Side-chain requirements of a nanobody designed against an Ensifer PhyR protein

The target was the PhyR sigma2 domain-containing protein from Ensifer.

Target sequence: MKIETRATTVAEMVPELRAWAHSLRSSQKLADELVEDTLELAINDLDQIAPKADTRRWLYSLMVDIHSGRRKSRAAAARKLMRG

Starting nanobody, numbered sequentially along the chain: QVQLVESGGGSVQAGGSLRLSCAASGTISNIRTMGWFRQAPGKEREGVAALDRETGSTYYADSVKGRFTVSLDNAKNTVYLQMNSLKPEDTALYYCAATRLPPRFWEIPGFYDYWGQGTQVTVSA

Computed backbone of the complex, before any changes:
Amino acid sequence: MKIETRATTVAEMVPELRAWAHSLRSSQKLADELVEDTLELAINDLDQIAPKADTRRWLYSLMVDIHSGRRKSRAAAARKLMRG
Amino acid sequence: QVQLVESGGGSVQAGGSLRLSCAASGTISNIRTMGWFRQAPGKEREGVAALDRETGSTYYADSVKGRFTVSLDNAKNTVYLQMNSLKPEDTALYYCAATRLPPRFWEIPGFYDYWGQGTQVTVSA
């Protein structure tokens, strides 16, 4: 079995993340921010998921959590501070 | 939109030095990580070096550690790659790339949103 890192898998899924974000947000700017927020948290948390976890399902649930406000990224927090 | 323009490539004999430049323009305020990649004919693009614009931290492939140095001139929005002790196996097309993401997986091309057109480096024996 070939050893692949989850980071490579996440990077390969970036086009899908963009499509998912557009289904959740109508504005291009807001969809792009959602992709960035999702990837930032994914990169930070990637080594904490179980080795056999479904990366695609995990990424989608993460994006939904960010979209609904259940989780916040560093980038989202920085945007809030700049705008007050 | 971010535009990246590389320069400084050329031909040099083994043991020589070159300095590559990558001038960034456009909406660059959110760019966190800038990286250098290279691709030799018939090979996959590989990460060479990267710099975290927020912390100043730098990262290098094992094959170039001690020989290459990445640096940033914030006033010019330009990232440099100083390449010393060049070897024929360093021959490649070198690309500058940028992303808003932190540098944890800096070597993976798929995380970079913006790419330059590349500058050729040729090192003869």

All structures and changes in binding described here were predicted by computation, and none was measured.

1. The first candidate changed Arg32 to Trp in the binder's CDR1, where the arginine lay near the like charge of target Arg74. The result was a large predicted loss against the parent, meaning the best design so far, which here was the starting nanobody. The complex could not be modelled with confidence. Any relief of charge repulsion may have been outweighed by the bulk of the indole ring, and Arg32 was kept.

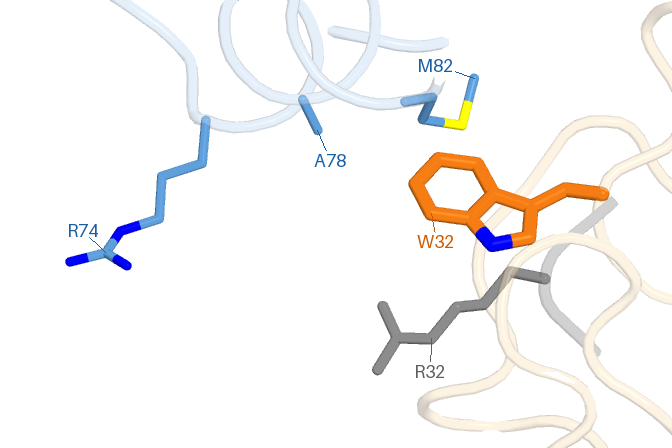
Arg32 to Trp near target Arg74, Ala78 and Met82, with the old side chain in gray, the new one in orange and target residues in blue. Here and below, any dashes link polar atoms that lie close in one sampled model; the description keeps to bonds found in a majority of the models.

2. In CDR3, the edit Arg100 to Lys replaced a residue that lay against target Glu36 and formed a salt bridge with it. This gave a predicted gain, and the candidate became the parent. Lysine kept both the packing and the salt bridge, so the contacts did not explain the gain, although its smaller charged group may have fitted the site more easily.

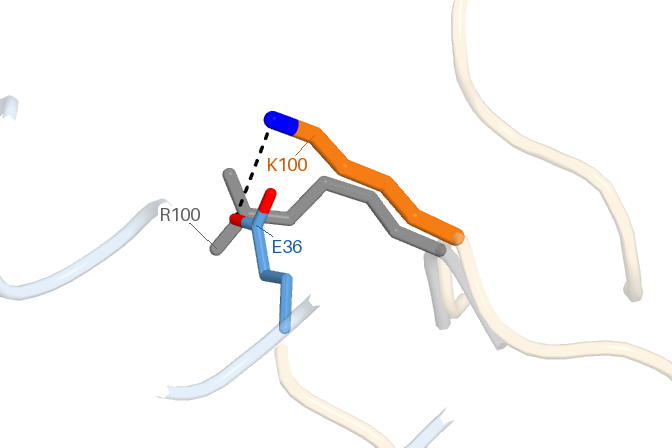
Arg100 to Lys beside target Glu36.

3. Phe105 to Leu altered a CDR3 residue whose ring rested on target Ile3, Ala7, Ile43 and Leu46. The candidate was far inferior by the score and was set aside. No reliable binding arrangement emerged. Leucine is also hydrophobic, but probably could not cover this nonpolar patch as the broad, flat ring did.

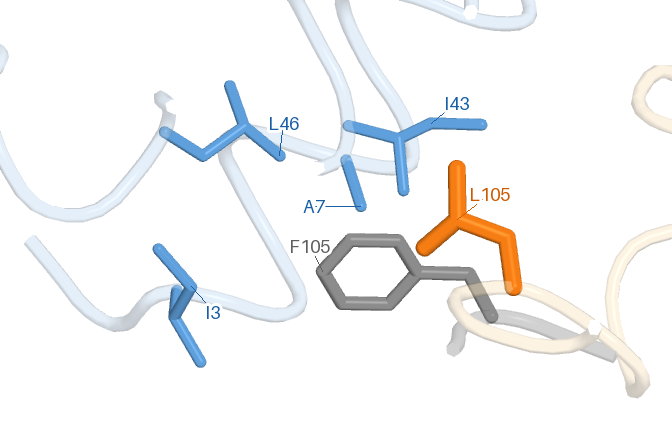
Phe105 to Leu, overlaid on the parent's pose, with target Ile3, Ala7, Ile43 and Leu46.

4. The same substitution was made further along CDR3, as Phe111 to Leu, where the ring contacted target Ala7, Val10, Ala11 and Ile43. It was predicted to weaken binding greatly. The nanobody's placement became uncertain, suggesting that the smaller side chain left too much space unfilled between these helical residues.

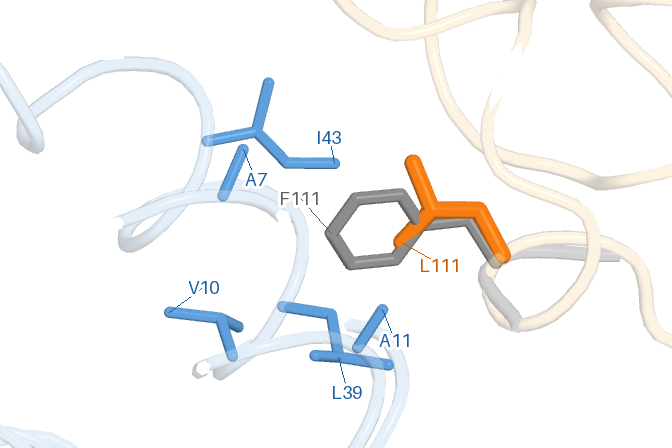
Phe111 to Leu, overlaid on the parent's pose, with target Ala7, Val10, Ala11 and Ile43.

5. Arg104 to Val replaced a CDR3 residue that packed against target Ile43, hydrogen-bonded to its backbone and formed a salt bridge with target Asp47. A large predicted loss followed. There was no dependable model of the new contacts, but a short, nonpolar side chain can supply neither polar interaction, which was the likely cause.

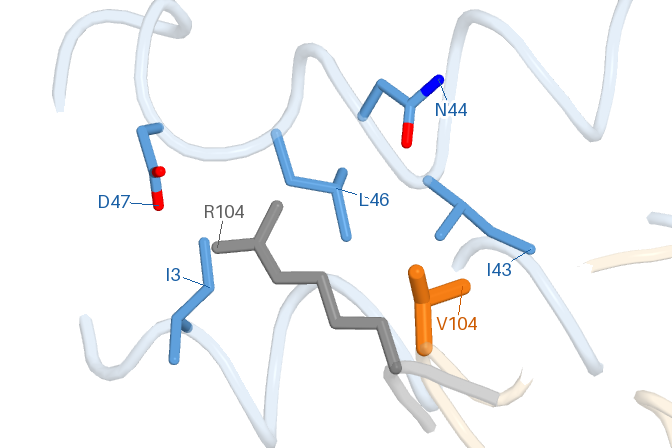
Arg104 to Val, superposed on the parent's pose, with target Ile43, Asn44 and Asp47.

6. The edit Gly110 to Pro fell at a CDR3 position that only grazed target Ala11 and Val14. By the score, the candidate was far inferior to the parent. It could not be placed confidently on the target. Proline adds bulk and restricts the backbone, and either effect could have disturbed the loop next to binder Phe111.

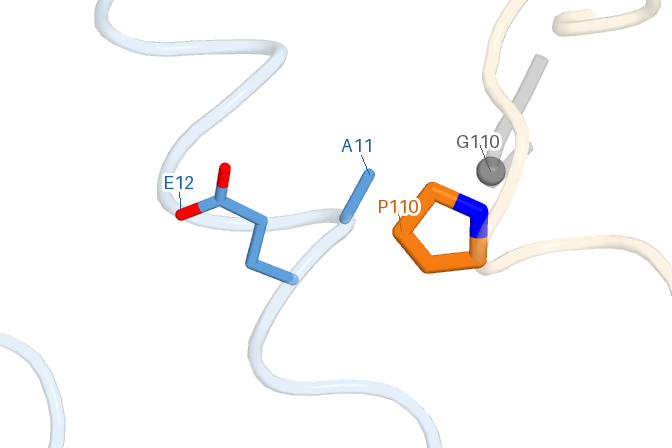
Gly110 to Pro near target Ala11 and Glu12.

7. Arg104 to Lys preserved the charge of the binder residue that engaged target Ile43 and Asp47. Binding was predicted to weaken, and arginine was retained. Lysine still lay against Ile43 and paired with Asp47, but its hydrogen bond went to the backbone of target Asn44 instead of Ile43. The loss was milder than with valine, so charge appeared to supply part of what was needed, with arginine's reach and hydrogen-bonding geometry perhaps supplying the rest.

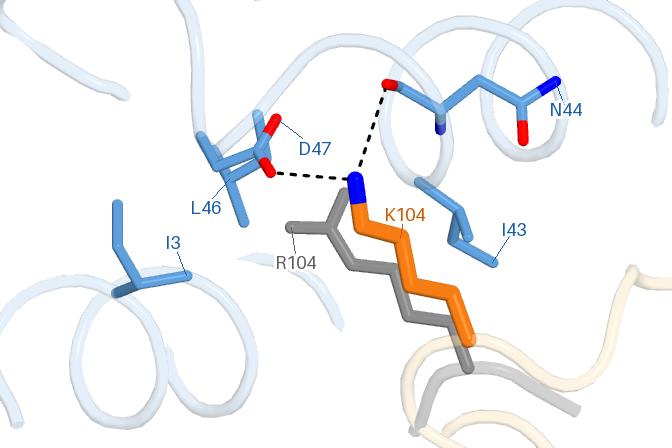
Arg104 to Lys with target Ile43, Asn44 and Asp47.

8. Phe105 to Tyr added a hydroxyl to the binder ring that sat on target Ile3, Ala7, Ile43 and Leu46. The predicted loss was large. Tyrosine stayed against Ala7, Ile43 and Leu46 but no longer packed with Ile3. The hydroxyl was probably hard to accommodate on this nonpolar surface, and the leucine and tyrosine results together suggested that both shape and hydrophobicity mattered.

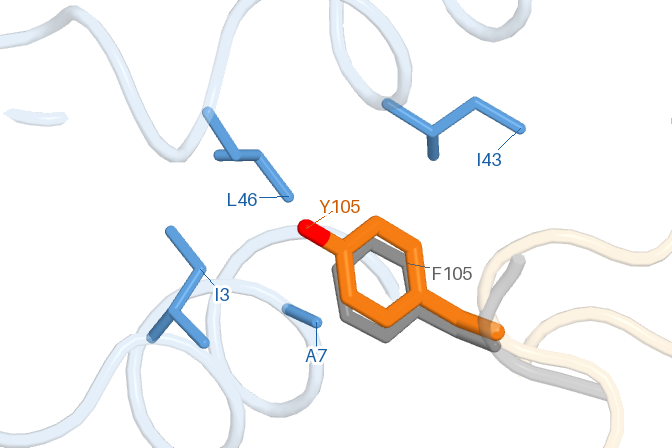
Phe105 to Tyr among target Ile3, Ala7, Ile43 and Leu46.

9. With Phe111 to Pro, the binder exchanged the ring that met target Ala7, Val10, Ala11 and Ile43 for a small aliphatic one. This candidate was greatly inferior by the score. Its interface could not be established, plausibly because proline both lacked the reach of phenylalanine and constrained the loop backbone.

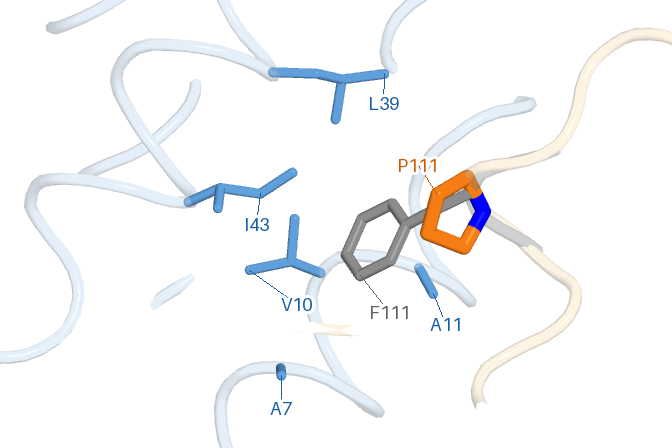
Phe111 to Pro, superposed on the parent's pose, with target Ala7, Val10, Ala11 and Ile43.

10. Leu101 to Arg introduced a charge at a CDR3 position in contact with target Leu39, Glu40 and Ile43. The edit was predicted to weaken binding sharply, and no trustworthy complex was obtained. Although Glu40 offered a possible salt-bridge partner, the cost of placing a long, charged side chain against Leu39 and Ile43 probably dominated.

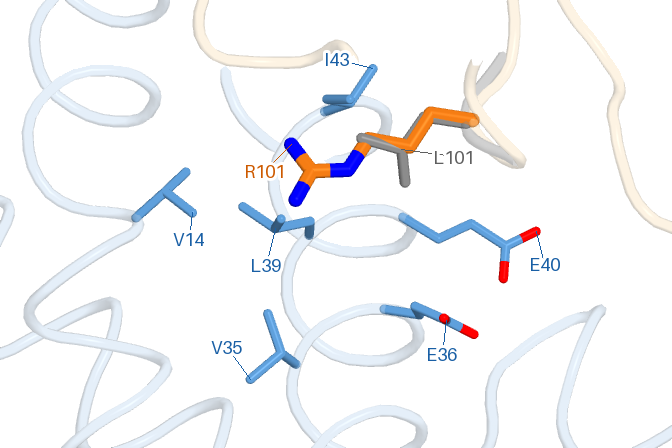
Leu101 to Arg, overlaid on the parent's pose, with target Glu36, Leu39, Glu40 and Ile43.

11. Phe111 to Met put a flexible hydrophobic chain where the binder's ring had touched target Ala7, Val10, Ala11 and Ile43. The outcome was a large predicted loss, with the binding mode left unresolved. Since leucine, proline and methionine had all fared poorly, the site seemed to need the size and flatness of an aromatic ring as well as nonpolar character.

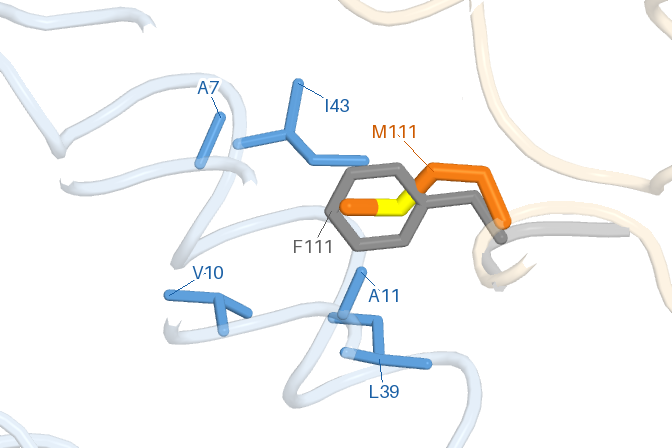
Phe111 to Met, set onto the parent's pose, with target Ala7, Val10, Ala11 and Ile43.

12. Gly110 to Phe placed an aromatic side chain where the binder had only brushed target Ala11 and Val14. The score rated the candidate far inferior. No convincing complex was predicted. The glycine's light contact may have reflected a close approach of the backbone, with little room for a side chain.

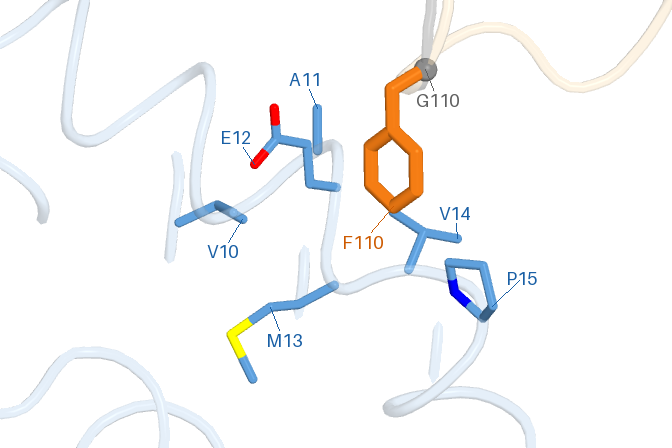
Gly110 to Phe, overlaid on the parent's pose, with target residues Val10 through Pro15.

13. Pro102 to Leu changed a CDR3 residue in marginal contact with target Glu40, Ile43 and Asn44. Binding was predicted to become much weaker, and the nanobody had no well-defined position on the target. The proline's value probably lay in holding the loop in shape between binder Leu101 and Arg104.

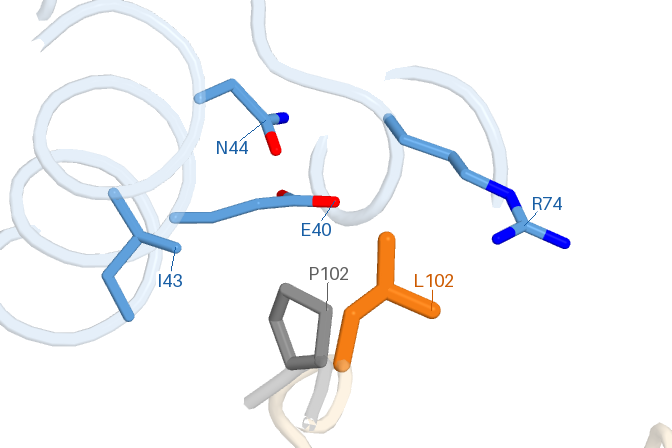
Pro102 to Leu, superposed on the parent's pose, with target Glu40, Ile43 and Asn44.

14. Arg104 to Ser substituted a small polar residue for the binder arginine that reached target Ile43 and Asp47. This produced a large predicted loss. The new contacts could not be assigned reliably, but serine is uncharged and was presumably too short to reach the same partners. As with valine and lysine, the result pointed to a need for a long, positive side chain.

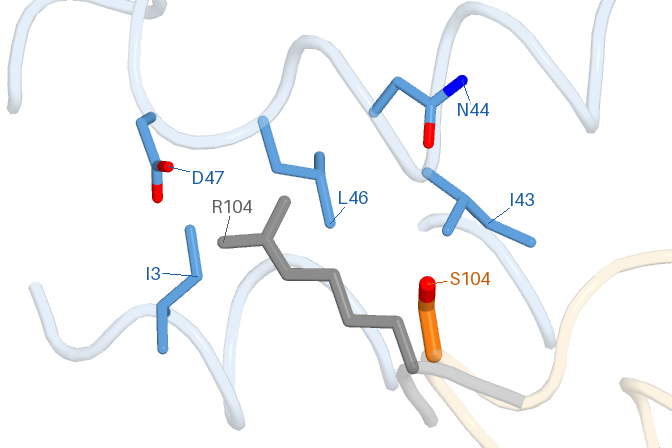
Arg104 to Ser, set onto the parent's pose, with target Ile43, Asn44 and Asp47.

15. Asp113 to Ala removed a CDR3 carboxylate that formed a salt bridge with target Arg18. The candidate was superior by the score and became the parent, carrying Lys100 with it. Alanine made no persistent contact with the target, and binder Phe111 also lost its packing against target Ala7. The contacts therefore did not account for the gain, though they suggested that this salt bridge was dispensable.

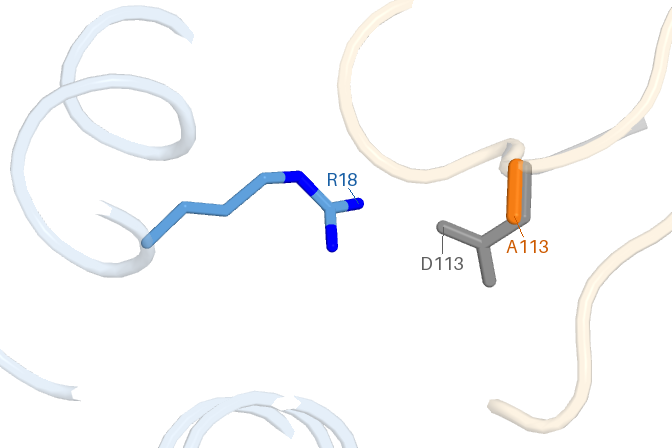
Asp113 to Ala beside target Arg18.

16. Glu107 to Gln neutralized a CDR3 residue that had no consistent contact with the target. The edit was predicted to strengthen binding and joined Lys100 and Ala113 in the new parent. Glutamine likewise found no lasting partner, so no direct contact explained the result. One possibility is that a less negative loop better suited a target surface bearing Glu36, Glu40 and Asp47.

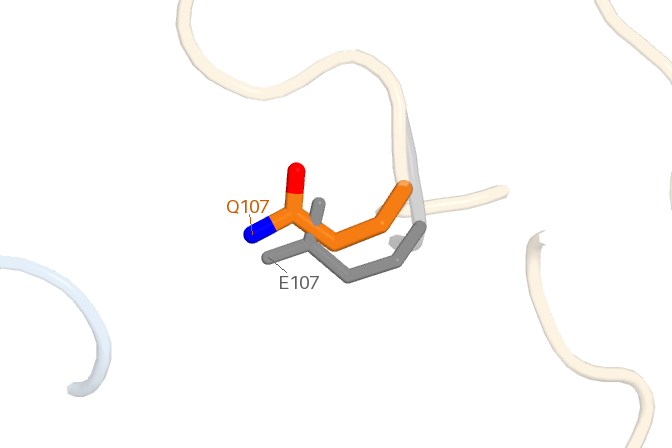
Glu107 to Gln, with no target residue near enough to be drawn.

17. Pro102 to Trp replaced a binder proline that, in the current parent, rested against target Ile43. The candidate showed a large predicted loss. Tryptophan kept the Ile43 contact and added both packing and a hydrogen bond with target Asn44. As with leucine, giving up proline's backbone constraint may have been costly, and the extra contacts apparently did not compensate.

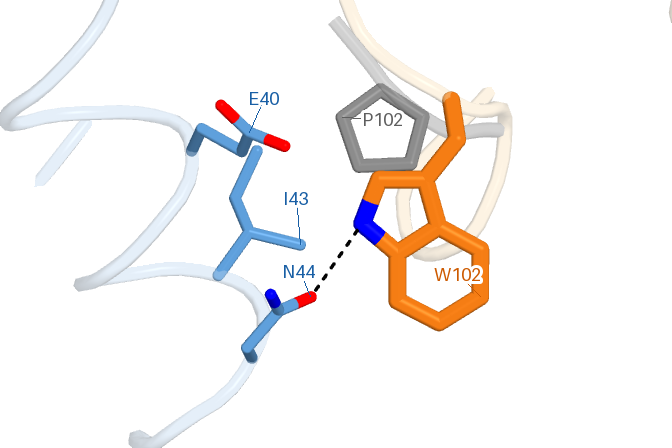
Pro102 to Trp with target Glu40, Ile43 and Asn44.

18. Gly110 to Ala added a methyl group where the binder lightly touched target Ala11 and Val14. By the score it was far inferior, and the parent stood. Alanine did pack against Ala11, so the contacts alone gave no reason for the loss. Taken with proline and phenylalanine, the result suggested that this position needed either glycine's minimal size or a backbone conformation that other residues adopt poorly.

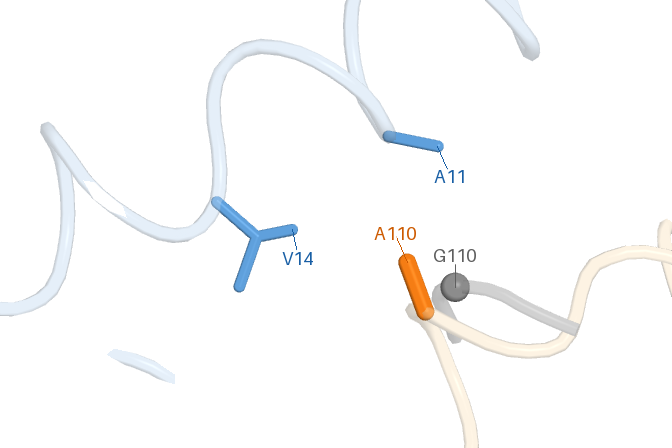
Gly110 to Ala with target Ala11 and Val14.

The best design overall combined Arg100 to Lys, Asp113 to Ala and Glu107 to Gln. It was far superior to the starting nanobody by the score, and its interface was predicted with confidence.

Final sequence: QVQLVESGGGSVQAGGSLRLSCAASGTISNIRTMGWFRQAPGKEREGVAALDRETGSTYYADSVKGRFTVSLDNAKNTVYLQMNSLKPEDTALYYCAATKLPPRFWQIPGFYAYWGQGTQVTVSA

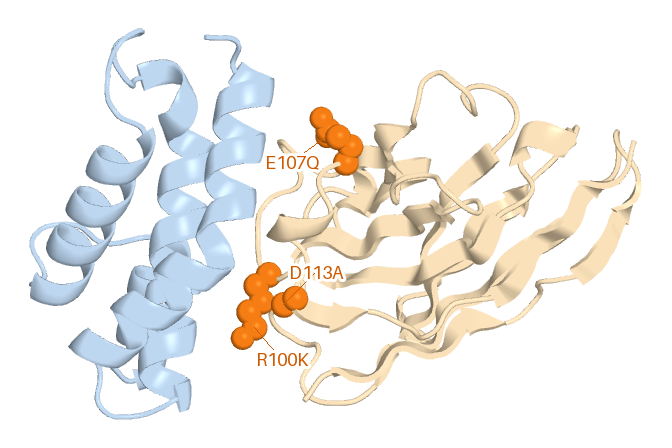
The whole final complex, with the target in pale blue, the binder in pale orange and the edited side chains Lys100, Gln107 and Ala113 as orange spheres.

The predictions favored a binder whose CDR3 covered the nonpolar helical surface around target Ala7 and Ile43. Binder Leu101, Phe105 and Phe111 carried this packing, joined by Ile108, which was not varied. Phenylalanine was preferred to every alternative tried at positions 105 and 111. Beside this patch, the target's acidic residues were best met by long, positive side chains, with lysine at binder position 100 for Glu36 and arginine at 104 for Asp47. Binder Pro102 and Gly110 were favored despite their modest contacts, probably because they shaped the loop and allowed a close fit.

The predictions also favored neutral residues over acidic ones at binder positions 107 and 113, even at the cost of a salt bridge. The changes to avoid were aliphatic replacements for either phenylalanine, a hydroxyl on the ring at 105, arginine at 101, a short uncharged residue at 104, bulky residues at 102, a side chain at 110 and tryptophan at 32.